Interviewer: What surface does this antibody Fv cover on its target, a bacterial PRC-barrel domain-containing protein?

Target: MLDQKTRESSVIASDRVEGTNVYGANGDKIGSVKRIMIDKTSGQARDVEISVGAFLGMGGELHSLPWQKLRYDTELGGYKLDVTEDQLRKAPTYSDNDRDRQFDREYQNRVYTYYTVTPYW

Starting Fv: VH: QVQLVQSGAEVKKPGASVKVSCKAFGYTFTNHWIHWVRQAPGQGLEWVGWINPNNGKTNYAQKFQGRVTMTRDTSISTAYMELSRLRSDDTAVYYCARNASPGLHFDIWGQGTMVTVSS VL: DIQMTQSPSSVSASVGDRVTIACRASESIRYFLNWYQQRPGKAPQLLIYAADDLESGVPSRFSGSGSGTDFTLTINSLQPEDFATYYCQQSYNMPWTFGGGTKLEIK

Modelled complex:
Amino acid sequence: MLDQKTRESSVIASDRVEGTNVYGANGDKIGSVKRIMIDKTSGQARDVEISVGAFLGMGGELHSLPWQKLRYDTELGGYKLDVTEDQLRKAPTYSDNDRDRQFDREYQNRVYTYYTVTPYW
Amino acid sequence: QVQLVQSGAEVKKPGASVKVSCKAFGYTFTNHWIHWVRQAPGQGLEWVGWINPNNGKTNYAQKFQGRVTMTRDTSISTAYMELSRLRSDDTAVYYCARNASPGLHFDIWGQGTMVTVSS
Amino acid sequence: DIQMTQSPSSVSASVGDRVTIACRASESIRYFLNWYQQRPGKAPQLLIYAADDLESGVPSRFSGSGSGTDFTLTINSLQPEDFATYYCQQSYNMPWTFGGGTKLEIK
């Protein structure tokens, strides 16, 4: 009951963001959300940190994606990416023990160039 | 066929400006960034900068900051690079190159435009 | 800026030979390394991206390896059309930079 109501809502509680499933273009689960970076002033979501499972051979690596690359899918109950698994495997990553990398401008420049998304900065 | 077609060779005097065009064919022009790379005669390749055709945002190598301007016209799928206050060491072939999407590499190159700066 | 050093600057080899070209970055670039082929009078063409991924349509005799600071392009069973200059290029940090090139000549 609660899960269905949550999936039908247009919002997600910030304490429920971690663990939200991430699906590839074909609908298969490829990982889960770790955190969402929120613009302090506007409240807009800017980036999403995801963990990609060992299924892609990327254990211990985290991905930052521009928010524009994700779309919530109510039927799947999670976020869907419009990239292939091969494209995700080749994307810039950082170690799960170096999570401050997500704030690094050079790393973020690589990410936004890779996905062809205009930087918000 | 996906391709980038550049304008023809230019001969300029020191102090002049040159504007090179790069027309895109066979793909959605605004889905890929365009980089500019130059090659002096007998030399290697040197990155000049990029333009995002979707919104016109640019990023230039520090060496060219203040002398290069990159623009585009999305209605004709064309990117431009203008280099001002030309010097003899600006003599080079200037290439436009498409950034793969997604990717951090140049998957399609224009044929190059020779720019010769001489007195 | 990240400096890219290629070696050798030139190499002569025969059709059928195995050729290796080295590229070294002045600091770790992880796997953000591309290889381009430039035939005389032509624009560069992509061969390999992300250190070891072969571009579509590029013959399988080309391969890339390495990570961090040391990278290698290998051409197995050299063909006449492989006469060209080969460039490595890092895409880890701006400005993106190229190696000095390796000219491959066939005897």

Designer: It covers helices and loops mostly toward the target's C-terminus. Numbering each chain sequentially, heavy-chain loops lie mainly along target Thr113 to Trp121, while light-chain loops meet target Lys90 to Thr93, Glu106 and Arg110. Every structure and outcome here is computed, with no measurement behind it.

Interviewer: Is tryptophan in place of heavy-chain Leu104, with lysine in place of light-chain Tyr49, deleterious to binding?

Designer: Yes, severely, by prediction. Leu104, in CDR-H3, rests against target Arg110, Thr113 and Tyr114, while framework Tyr49 makes no steady contact. The variant has no reliable bound structure. Tryptophan may crowd the helix, but either substitution could be responsible.

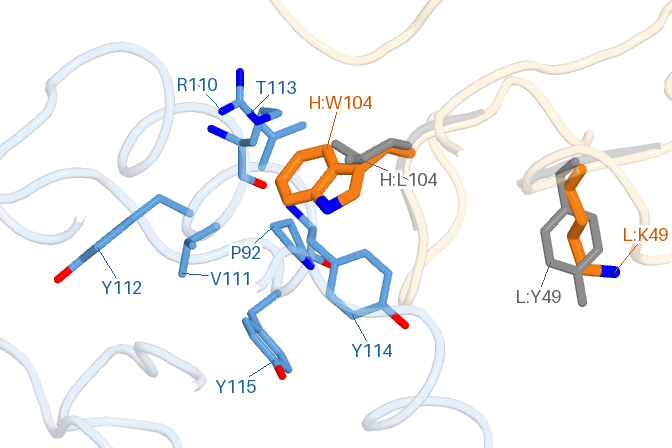
Heavy-chain Trp104 and light-chain Lys49 overlaid on the parent pose near target Arg110 and Tyr114, with old side chains gray, new ones orange and target residues blue. Throughout, dashed lines are the polar contacts of just the one model drawn; the text goes by what most predictions agree on, which may be fewer bonds.

Interviewer: Can leucine in place of heavy-chain Pro102 out-bind the parent sequence, our best so far?

Designer: No, it is predicted to fall far short. Proline nestles against target Gln87 and Tyr114, and leucine yields no convincing complex. Proline's ring restricts the backbone, which may hold CDR-H3 in shape.

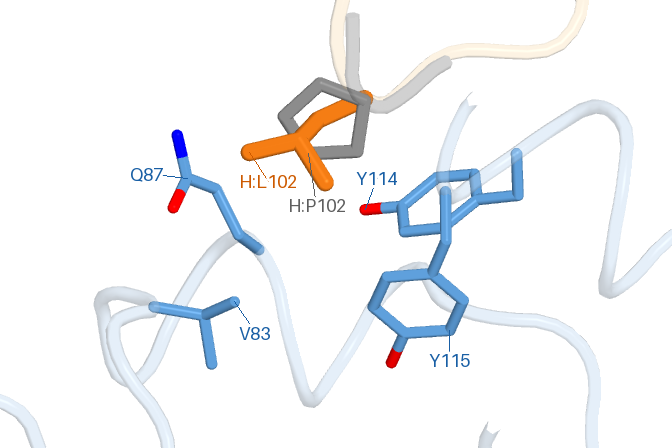
Leucine in place of heavy-chain Pro102, near target Gln87 and Tyr114.

Interviewer: Does glutamate in place of heavy-chain Asn52 make a better or a worse binder?

Designer: A much worse one, as modelled. This CDR-H2 asparagine hydrogen-bonds to target Thr118, and the variant cannot be placed reliably. Glutamate is longer, charged and lacks the amide's donor group, any of which could spoil that pairing.

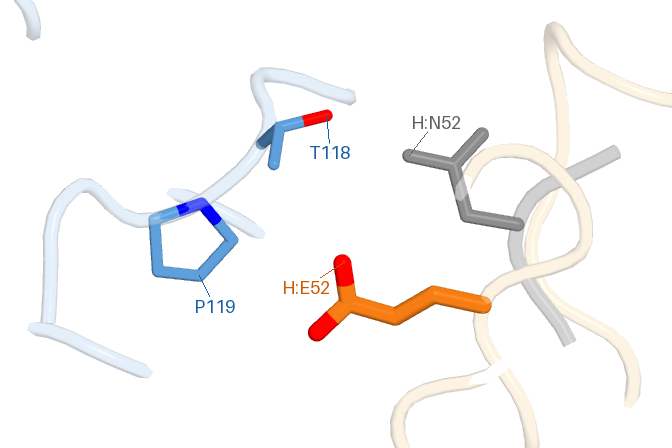
Glutamate in place of heavy-chain Asn52, near target Thr118 and Pro119.

Interviewer: Is glutamine in place of light-chain Asp53 deleterious?

Designer: No, it is predicted to be advantageous, and it joins the parent sequence. The CDR-L2 aspartate forms a salt bridge with target Lys90; glutamine stays against that lysine and hydrogen-bonds to it instead. These contacts alone don't explain the gain.

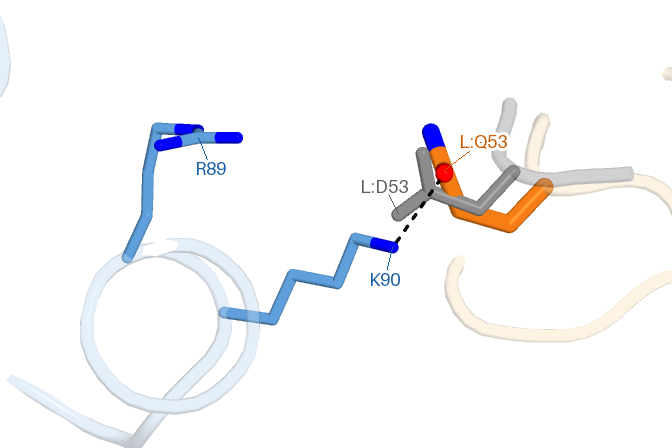
Glutamine in place of light-chain Asp53, near target Arg89 and Lys90.

Interviewer: Can a variant with isoleucine in place of heavy-chain Ser101 and glutamine in place of light-chain Asn93 out-bind that new parent?

Designer: No, its computed binding falls far short. Ser101 hydrogen-bonds to target Thr116, while Asn93 touches target Glu106 and hydrogen-bonds to Arg110. No dependable complex emerges. Isoleucine removes a hydroxyl and glutamine pushes an amide outward, but this trial cannot separate their effects.

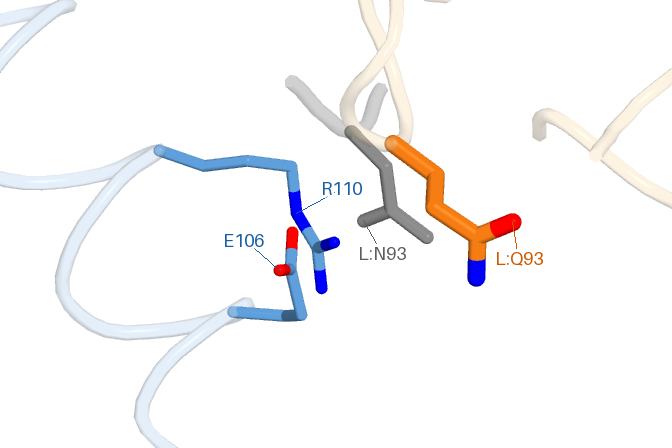
Glutamine in place of light-chain Asn93, near target Glu106 and Arg110.

Interviewer: In the heavy chain, do glutamine in place of His32 and tyrosine in place of Gly103 make the binder better or worse?

Designer: Far worse, by prediction. His32 only grazes target Thr116, whereas Gly103 shares a backbone-to-backbone hydrogen bond with target Tyr114. The variant's placement is uncertain. Such a close approach may leave no room for a ring, though the His32 substitution could also matter.

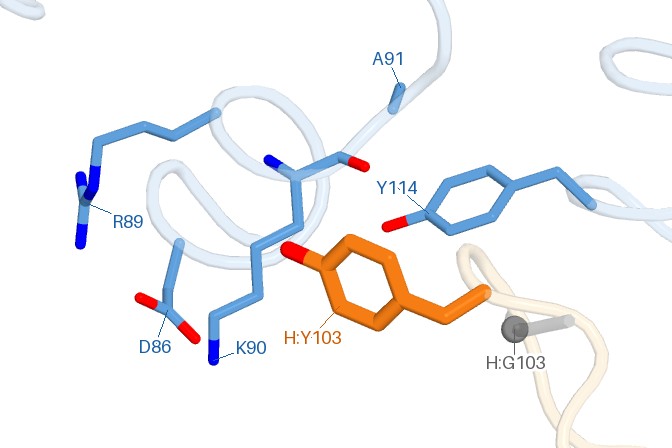
Tyrosine in place of heavy-chain Gly103, overlaid on the parent pose near target Lys90 and Tyr114.

Interviewer: Is phenylalanine in place of heavy-chain Gly103, with tryptophan in place of neighbouring Leu104, deleterious?

Designer: Yes, the predicted loss is large. In the parent, glycine bonds to the backbone of target Tyr114, and leucine lies against that residue and Thr113. The variant finds no credible fit, plausibly because the aromatic rings are too bulky here.

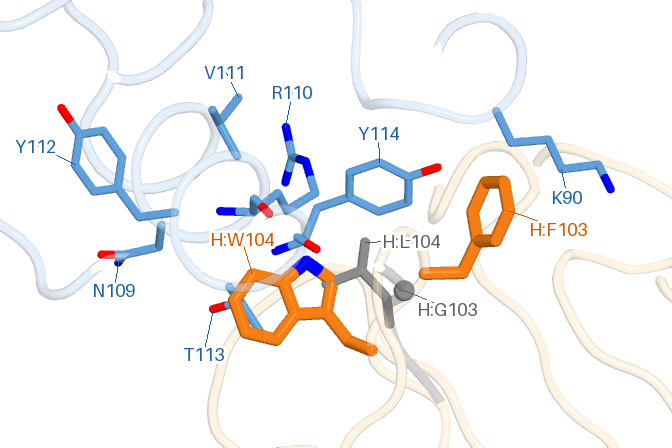
Heavy-chain Phe103 and Trp104 overlaid on the parent pose near target Lys90, Thr113 and Tyr114.

Interviewer: Can alanine in place of heavy-chain Leu104 out-bind the parent sequence?

Designer: No, it is expected to fall far short. Alanine lacks leucine's reach toward target Thr113 and Tyr114, and no trustworthy complex results. Losing that hydrophobic contact with nothing to compensate probably leaves the loop poorly anchored.

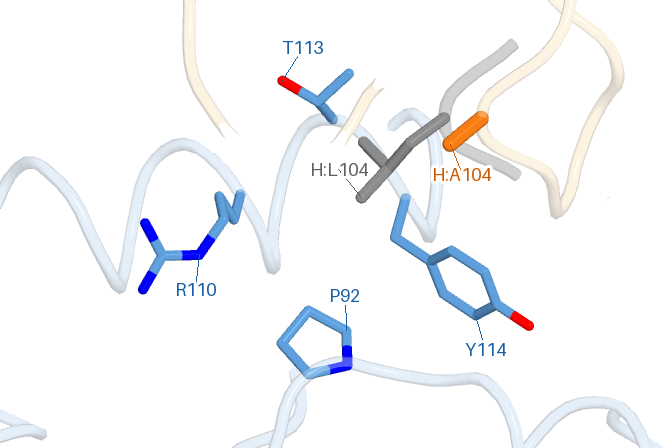
Alanine in place of heavy-chain Leu104, near target Thr113 and Tyr114.

Interviewer: And lysine in place of heavy-chain Leu104: better or worse?

Designer: Much worse in the predictions, with no settled binding arrangement. Lysine would put a charge where leucine covers target Thr113 and Tyr114, close to target Arg110. Burying it beside another positive group is probably costly.

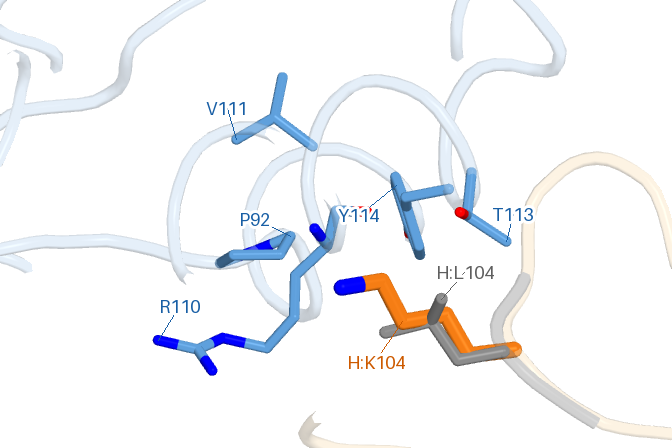
Lysine in place of heavy-chain Leu104, overlaid on the parent pose near target Arg110, Thr113 and Tyr114.

Interviewer: Is asparagine in place of heavy-chain Pro102 deleterious?

Designer: Yes, strongly, as modelled. Proline's fit against target Gln87 and Tyr114 gives way to an uncertain complex. Since polar asparagine and hydrophobic leucine both fare badly, the ring's shape and rigidity seem to matter.

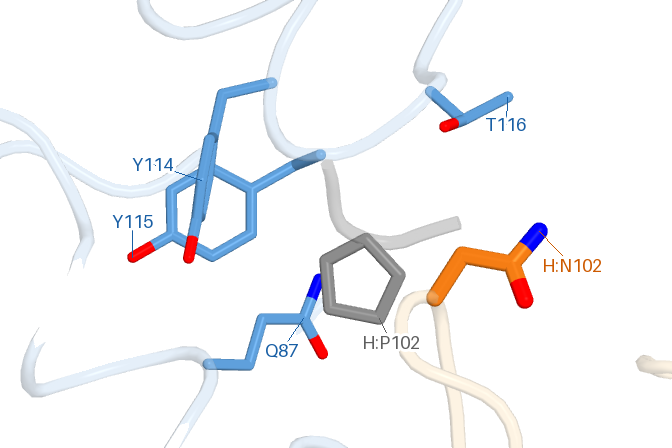
Asparagine in place of heavy-chain Pro102, near target Gln87 and Tyr114.

Interviewer: Can glycine in place of heavy-chain Asn31, with phenylalanine in place of light-chain Tyr92, beat the parent?

Designer: No, predicted binding falls far short. Asn31 just brushes target Thr116; Tyr92 leans on target Arg110 and hydrogen-bonds to it through its own backbone. Phenylalanine could in principle do the same, so the contacts don't explain why the variant lacks a reliable fit.

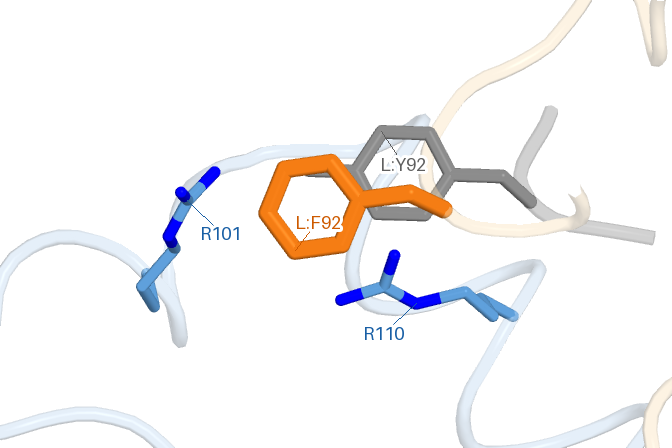
Phenylalanine in place of light-chain Tyr92, near target Arg101 and Arg110.

Interviewer: In the heavy chain, do glutamine in place of Asn99 and alanine in place of Leu104 make a better or a worse binder?

Designer: A better one, by prediction, and both enter the parent sequence. Asn99 scarcely reaches target Thr113, but the longer glutamine hydrogen-bonds to its backbone and lies against target Thr116. Ala104 only skims target Tyr114. Elsewhere, heavy-chain Trp33 gains a hydrogen bond to the Thr116 backbone, heavy-chain Ser101 settles against that threonine, and heavy-chain Pro102 reaches target Val83. Light-chain Tyr92 loses its backbone bond to target Arg110.

Alanine alone fares badly on the same parent, so glutamine makes the difference, perhaps by supplying a replacement anchor. Whether it would help alongside leucine is untested.

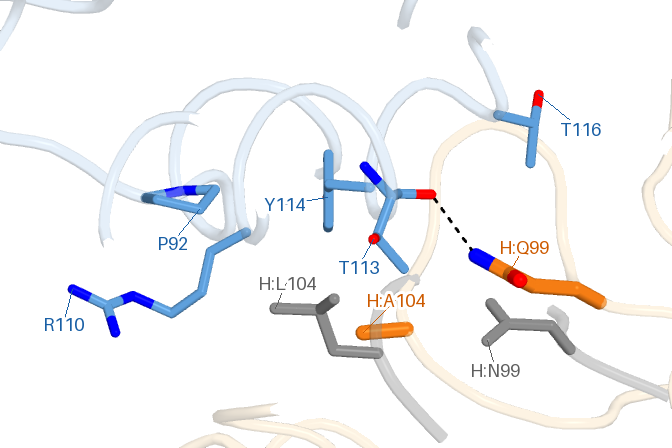
Heavy-chain Gln99 and Ala104, near target Thr113, Tyr114 and Thr116.

Interviewer: On this parent, is leucine in place of heavy-chain Pro102 deleterious?

Designer: Yes, the computed loss is again large. Proline now sits among target Val83, Gln87, Tyr114 and Tyr115, and leucine gives no dependable structure. That niche appears to suit a compact ring.

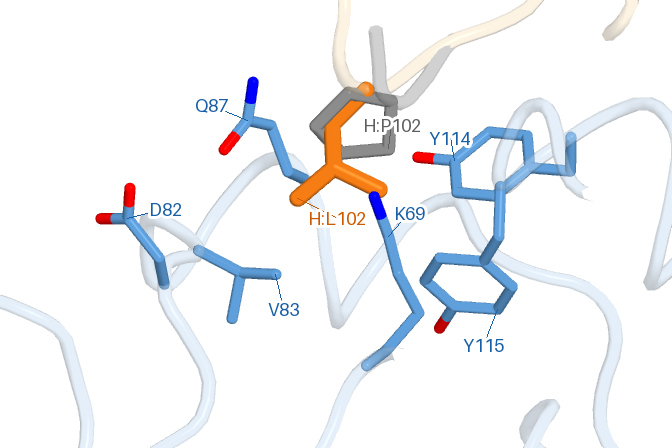
Leucine in place of heavy-chain Pro102, near target Val83, Gln87, Tyr114 and Tyr115.

Interviewer: Can a light-chain variant with tryptophan in place of Tyr31 and aspartate in place of Gln53 out-bind the parent sequence?

Designer: Yes, it is predicted to, and both substitutions are kept. Tryptophan, in CDR-L1, retains tyrosine's contact with target Lys90 and the hydrogen bond to its backbone, but loses the bond to target Ala91. Aspartate restores a salt bridge where glutamine by now only rests against Lys90. The backbone of light-chain Ala50 also gains a hydrogen bond to that lysine, and light-chain Arg30 regains hydrogen bonds to target Thr93.

Neither substitution can take sole credit. Given the earlier trial favouring glutamine, the preference at position 53 may depend on its surroundings.

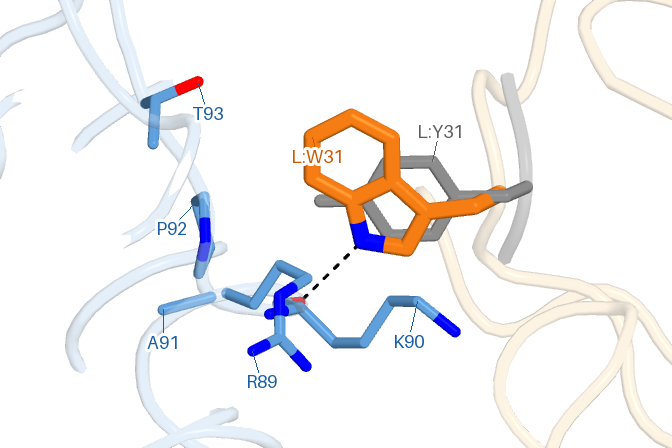
Tryptophan in place of light-chain Tyr31, near target Lys90, Ala91 and Pro92.

Interviewer: Which design is best overall?

Designer: The one carrying heavy-chain Gln99 and Ala104 and light-chain Trp31, with light-chain Asp53 back as at the start. Its predicted binding is far better than the starting design's, and its interface is modelled with confidence.

Final Fv: VH: QVQLVQSGAEVKKPGASVKVSCKAFGYTFTNHWIHWVRQAPGQGLEWVGWINPNNGKTNYAQKFQGRVTMTRDTSISTAYMELSRLRSDDTAVYYCARQASPGAHFDIWGQGTMVTVSS VL: DIQMTQSPSSVSASVGDRVTIACRASESIRWFLNWYQQRPGKAPQLLIYAADDLESGVPSRFSGSGSGTDFTLTINSLQPEDFATYYCQQSYNMPWTFGGGTKLEIK

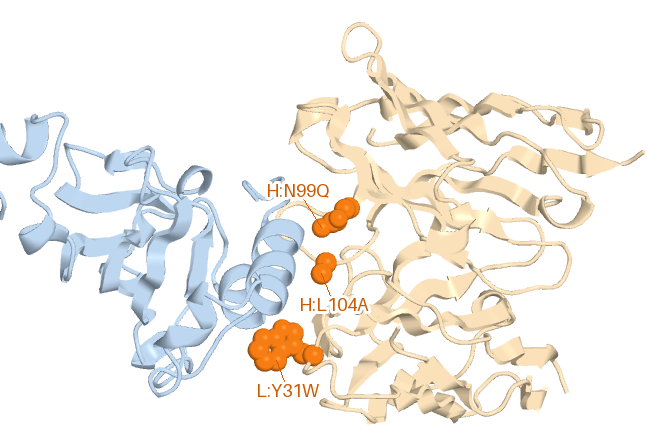
The whole final complex, with the target pale blue, the binder pale orange and side chains that differ from the start as orange spheres.

Interviewer: What does this target want from a binder?

Designer: The predictions favour a compact CDR-H3 against target Thr113 to Thr116: heavy-chain Pro102 for shape, Gly103 for close backbone approach, Ser101 for its hydroxyl, and Gln99 reaching the target backbone, paired with Ala104. Nearby, heavy-chain Trp33 supplies an aromatic face, and heavy-chain Asn52 and Asn55 offer neutral amides to target Thr118.

The favoured light chain surrounds target Lys90 with aromatic Trp31 and acidic Asp52 and Asp53, suiting lysine's hydrocarbon stem and charged tip. Light-chain Arg30 pairs with target Glu61, while light-chain Tyr92 and Asn93 hold target Arg110.

In the heavy chain, the predictions argue against replacing Pro102, putting glutamate at 52 or lysine at 104, and shrinking Leu104 without Gln99. Aromatic rings at 103 or 104 also look unfavourable, though that evidence comes only from paired substitutions.